# Designing a minibinder for a Sphingomonas DUF600 family protein

Target, a DUF600 family protein from Sphingomonas: MVTDGSAPDAALHALCQAIVGDIVYATRDWELIVLVFELEGRTRDFGYVFETGDRWEAETPENWDVLSLAKAFRASTAQPGAPGWKKCLLRIERASGAVQVDFDHSGEKWQPDYADPAAFARRLRDWPR

Starting binder: DPAEYFSPEGLPFARQEDFDDPEIEAAYLEVRAEKAAERERRIARGEASPERVAEAREELRRSRRR

Structure prediction before any mutation:
């Protein structure tokens, strides 16, 4: 168990450390950080920061290393002969320290809703474990 | 295509270093600058720990050198 899982765990830890230490989040009293990394082709990330009550904003990290660490995390989860996941949802809860990761192999998950962006943000806030 | 670079909320997606269209590049940088300015106003209002701000700024500076 331990040796086979340690590289992905270390890569995820480094990614999360870079996120919570980034100027965007370090300057806020956040309760939940949500990020979606799209890592096939031209790489992108988007996300949201949620604070007490109904306060939230669209935010993404300023530190360019976050995207590199997300790519390193993806590489650490690679399986021989299999295409990697296309998107990753990452949720970080401040109070518990809980980290949730969910993968999308098809490209169909977490498509931004240009007709109702607030409802989309809430869906990601409430994304089931 | 603007949807390649911006979320529905107008937030710039990933850090783009190779823009094909100067008008898109200018809009992208303007949104980044506005977000940074609002962050500085939050810091000036005392809404962030000075120690955490200093640490975050140092880490950003280090990442530029890597």
């Amino acid at each position: 168990m331990v040796t086979d899982g340690s590289a992905p765990d270390a890569a995820l830890h480094a990614l999360c450390q870079a996120i919570v230490g980034d100027i965007v989040y370090a300057t806020r009293d956040w309760e939940l950080i949500v990020l979606v990394f799209e890592l096939e082709g031209r790489t992108r990330d988007f996300g949201y920061v949620f604070e007490t009550g109904d306060r939230w904003e669209a935010e993404t990290p300023e530190n360019w290393d976050v995207l590199s660490l997300a790519k390193a995390f993806r590489a650490s989860t690679a399986q021989p002969g299999a295409p990697g996941w296309k998107k990753c949802l990452l949720r970080i809860e401040r109070a518990s320290g809980a980290v949730q990761v969910d993968f999308d192999h098809s490209g169909e998950k977490w498509q931004p809703d240009y007709a109702d962006p607030a409802a989309f943000a809430r869906r990601l806030r409430d994304w089931p474990r | 295509d603007p949807a390649e670079y911006f979320s529905p909320e107008g937030l710039p997606f990933a850090r783009q270093e190779d823009f094909d269209d100067p008008e898109i590049e200018a809009a992208y940088l303007e949104v980044r600058a506005e977000k940074a300015a609002e962050r500085e106003r939050r810091i000036a209002r005392g809404e962030a720990s000075p120690e955490r701000v200093a640490e975050a700024r140092e880490e950003l500076r280090r990442s530029r050198r890597r």

All structures and outcomes here were predicted by a model rather than measured, so real binding may differ.

## The binder's N-terminal loop and strand

The first variant changed the binder from E to Q at position 9, A to P at position 14 and A to P at position 56. It was far less likely to bind, by the model, and was dropped. Binder E9 had hydrogen-bonded to target Y48, and binder A56 had rested against target I23. The variant could not be placed reliably. Proline lacks a backbone NH and may have disrupted the strand at 14 or the second helix at 56, but no replacement was tested alone.

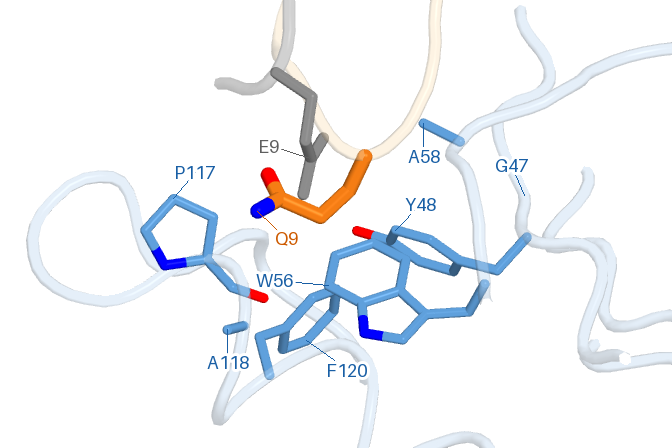
E to Q at position 9, overlaid on the earlier pose, with the old side chain gray, the new one orange and target residues including Y48, A58 and P117 blue. Dashes in these pictures mark polar contacts in a single prediction; some don't hold up in repeat predictions, and the text doesn't count them.

F to E at position 13 was predicted to be tolerated, with no gain, so the starting design stayed. The loop's aromatic contact with target R44 and F46 disappeared, as did the salt bridges from binder K35 to target E57 and E59. Apparently none was essential.

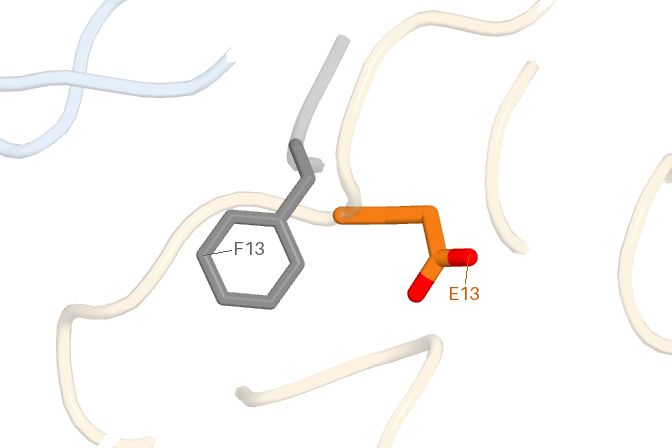
F to E at position 13, with the old binder overlaid on the new pose and no target residue close enough to draw.

## The binder's helices

K to M at position 35 with E to Y at position 59 came out level in the prediction and was not kept. Methionine gave up the salt bridges to target E57 and E59, while tyrosine removed a negative charge near target D65 and lay against target A18, G21 and N63. A loss and a gain may have cancelled.

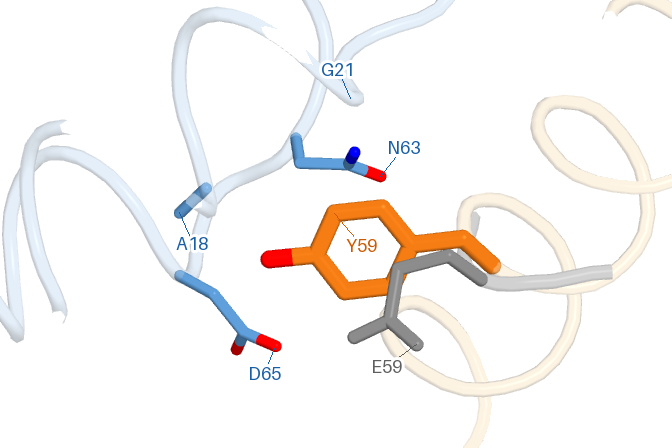
E to Y at position 59, with target A18, G21, N63 and D65.

R to Q at position 42 underperformed in silico and was discarded. In the first helix, arginine had hydrogen-bonded to target T27 and leaned on target R28, whereas the shorter glutamine made no lasting contact. Arginine's reach seems to have been worth the repulsion from R28.

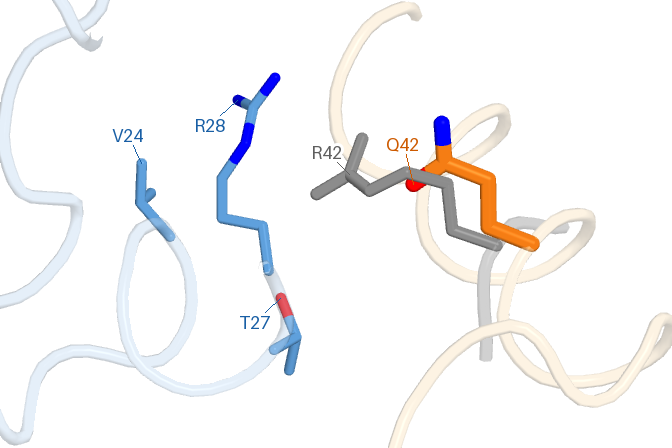
R to Q at position 42, with target V24, T27 and R28.

With E to R at position 59, the binder was predicted to bind more tightly and became the best design so far. Glutamate had sat near the likewise negative target D65, and arginine found no steady partner. Relief of repulsion is the likely reason, a benefit that the methionine at 35 may have masked in the tyrosine variant.

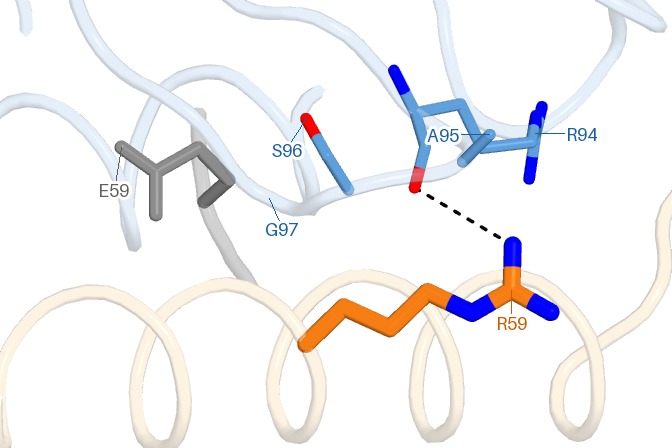
E to R at position 59, with the old binder overlaid on the new pose and target R94, A95, S96 and G97.

## The N-terminal loop and nearby target aromatics

P to F at position 12 came out ahead in the prediction and was carried forward. Proline had made no consistent contact, but phenylalanine settled against target F46, P112 and Y114, a patch of rings well suited to a large hydrophobic side chain. Next door, binder L11 gained a backbone hydrogen bond to target Y48 and contact with target W56, suggesting a better seated loop.

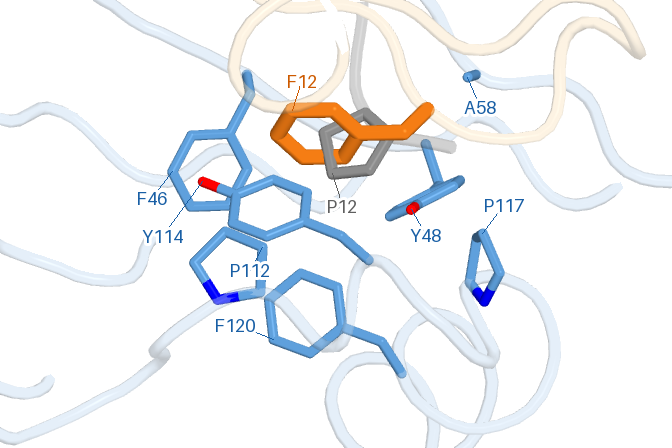
P to F at position 12, with target residues including F46, P112 and Y114.

The next variant combined D to S at position 1 with E to R at position 30. It outperformed the best design so far in silico and took its place. Neither position held a steady target contact before or after, so direct contacts do not explain the gain. The pose shifted, bringing binder F13 and K35 against target E59. A less negative binder may suit this acidic stretch of the target.

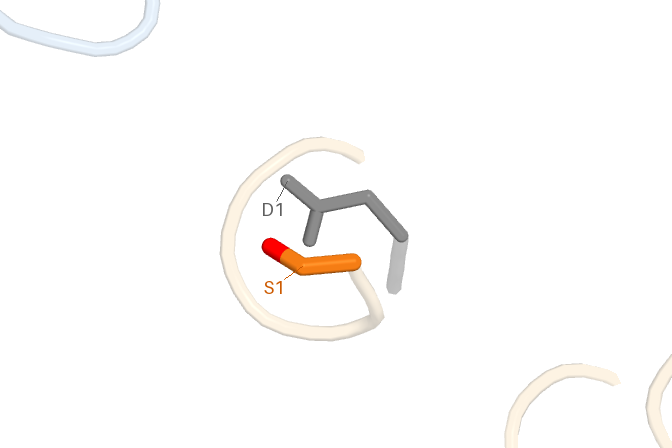
D to S at position 1, with no target residue close enough to draw.

E to I at position 4 left the prediction about the same and was not adopted. Both side chains lay against target Y114, and the variant added a backbone hydrogen bond to target R44. Glutamate had made that bond in the starting design, so it did not require isoleucine.

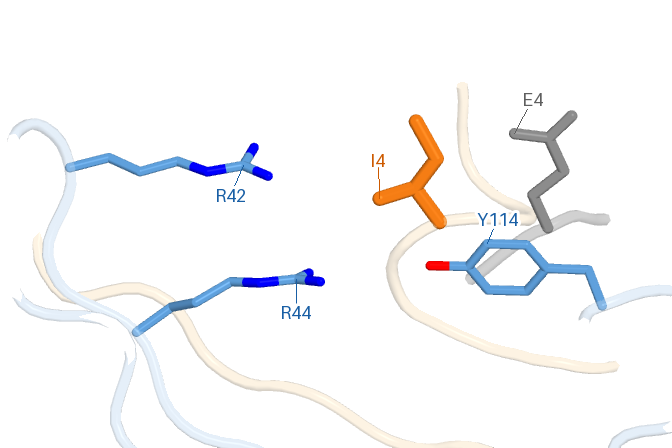
E to I at position 4, with target R42, R44 and Y114.

## The binder's ends, second helix and strand

Y to E at position 5 plus R to L at position 66 was about as likely to bind, by the model, and was set aside. Either residue at 5 only grazed target R44, and neither residue at 66 had a steady partner in this comparison, so there was probably little to lose.

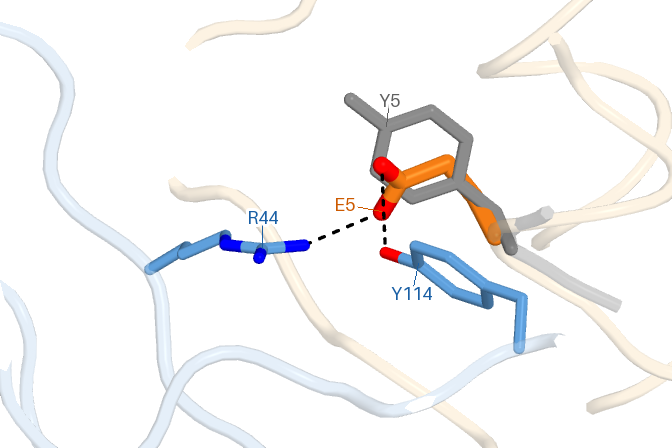
Y to E at position 5, with target R44 and Y114.

L to N at position 60 was predicted to be tolerated but no better, and leucine stayed. Packing against target E62 and N63 gave way to a hydrogen bond with E62, plausibly an even trade on such a polar loop.

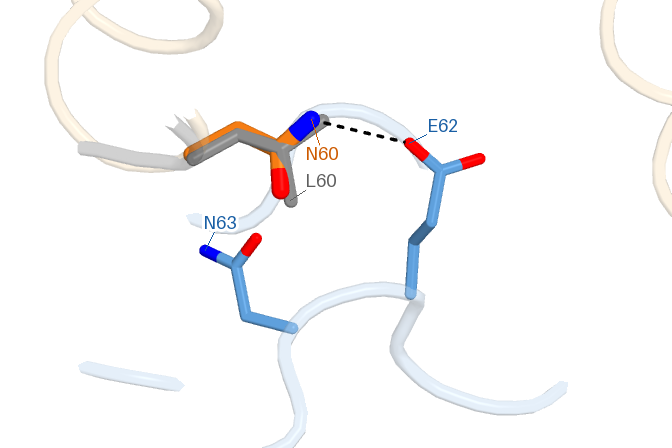
L to N at position 60, with target E62 and N63.

Three replacements then came together: P to L at position 2, A to E at position 3 and Q to D at position 16. The set was predicted to be advantageous, and all were kept. Position 2 still had no steady contact, and position 3 still only brushed target Y114. On the strand, glutamine had rested against target R42, whereas aspartate formed a salt bridge with it and also contacted target R44. An acid beside these arginines is an appealing explanation, but it was not isolated, and binder Y28, R32 and R64 gained contacts too.

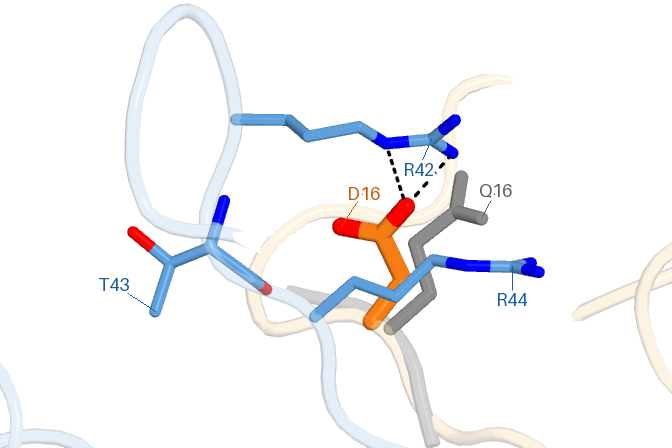
Q to D at position 16, with target R42, T43 and R44.

Y to E at position 5 with R to Y at position 15 came out behind in the prediction and was dropped. Binder R15 had formed a salt bridge with target D45 and hydrogen bonds to the backbone of target P61, E62 and N63. Tyrosine kept the backbone pairing with D45 and contact with target L67, but lost that network, which suits arginine's charged, donor-rich tip. Position 5 traded a hydrogen bond to target R42 for a salt bridge to target R44. Since glutamate there had been tolerated earlier, losing R15 was the likelier cause.

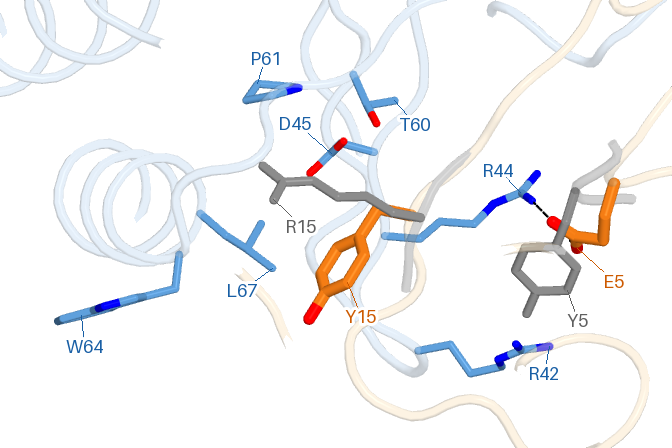
R to Y at position 15 and Y to E at position 5, with target residues including R44, D45, P61 and L67.

## The helices facing target I23 and A26

A to S at position 56 was predicted to be damaging, so alanine remained. Both residues sat against target I23, though the salt bridge from binder R66 to target D65 vanished. A hydroxyl probably suits that hydrophobic contact poorly, and serine also favors a helix less than alanine does.

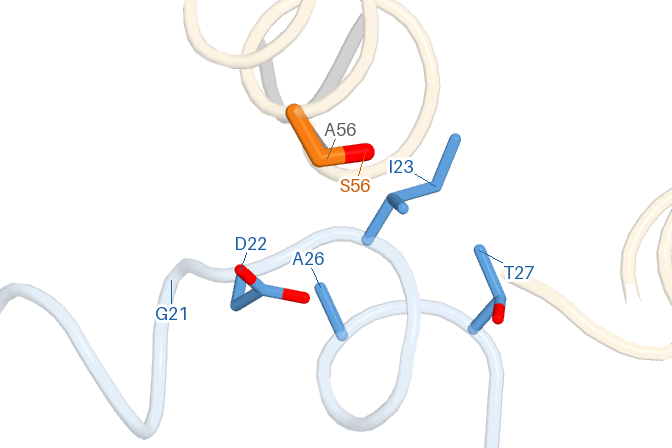
A to S at position 56, with target residues including I23, A26 and T27.

R to L at position 52 performed about equally in silico and was not retained. It removed a positive charge near target R94, but leucine only skimmed target A26. Binder R64 and R66 also lost their salt bridges, perhaps offsetting any relief.

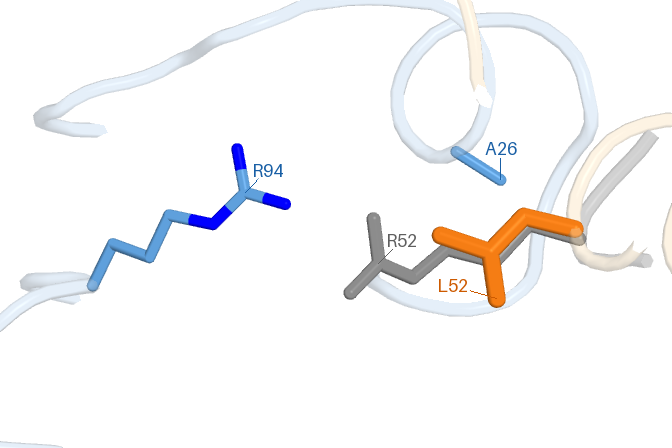
R to L at position 52, with target A26 and R94.

Pairing V to I at position 31 with R to L at position 52 also came out level, and neither was kept. Position 31 had no steady target contact with either side chain, and leucine again made only glancing contact with target A26.

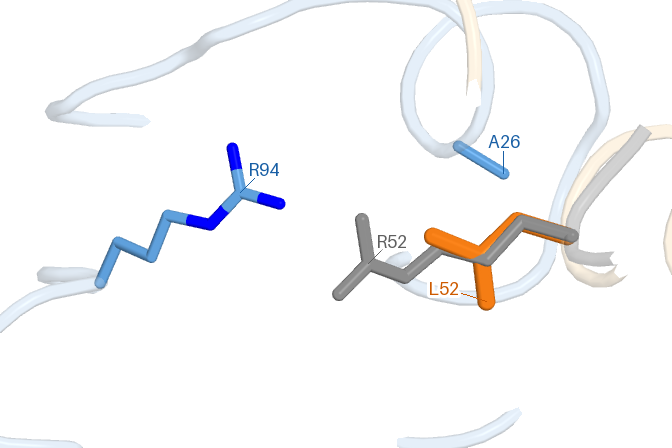
R to L at position 52 in the paired variant, with target A26 and R94.

## Loop, strand and second helix

F to P at position 12, D to Q at position 16 and R to E at position 59 restored three starting residues. This variant was predicted to bind much more weakly and was rejected. Proline touched target F46 and P112 but not Y114, glutamine lost the salt bridge to target R42, and glutamate only brushed target N63. Binder L11 also let go of target Y48 and W56. The result supports F12, D16 and R59 as a group without dividing the credit.

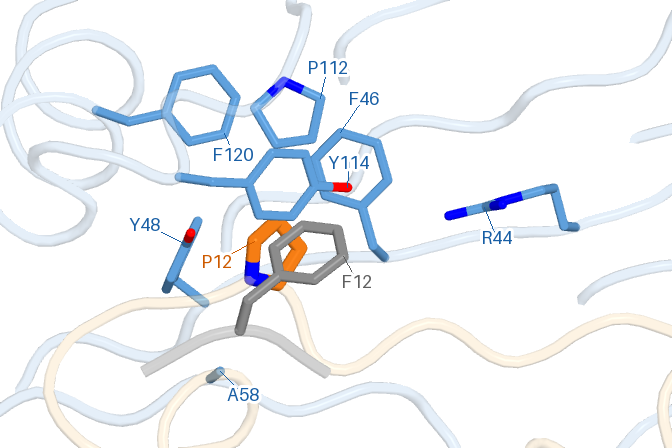
F to P at position 12, with target residues including F46, P112 and Y114.

## The interface as a whole

The overall best design was the one that gained L2, E3 and D16 on top of S1, F12, R30 and R59. It came out far ahead of the start in the prediction, with a confidently modelled interface.

Its sequence: SLEEYFSPEGLFFARDEDFDDPEIEAAYLRVRAEKAAERERRIARGEASPERVAEARERLRRSRRR

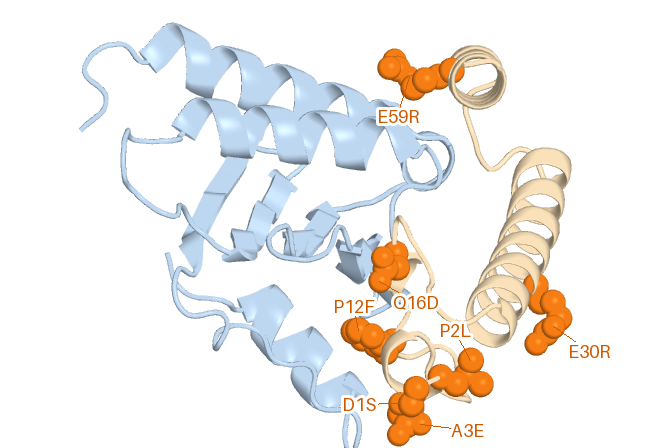
The whole final complex, with the target pale blue, the binder pale orange and side chains that differ from the start as orange spheres.

The predictions favor a binder with an aromatic ring at position 12 against target F46, P112 and Y114, and an arginine at 15 to engage target D45 and the backbone of P61 to N63. An acid at 16 beside target R42 probably helps. In the helices, they favor a long arginine at 42 reaching target T27, a small nonpolar alanine at 56 against target I23, and arginine over glutamate at 59.

They argue against an acid near target D65, a shorter side chain at 42, a polar one at 56 and, less certainly, tyrosine at 15 or proline in the strand or second helix. Binder positions 4, 13, 52 and 60 each tolerated a very different side chain, making them the safer places to vary.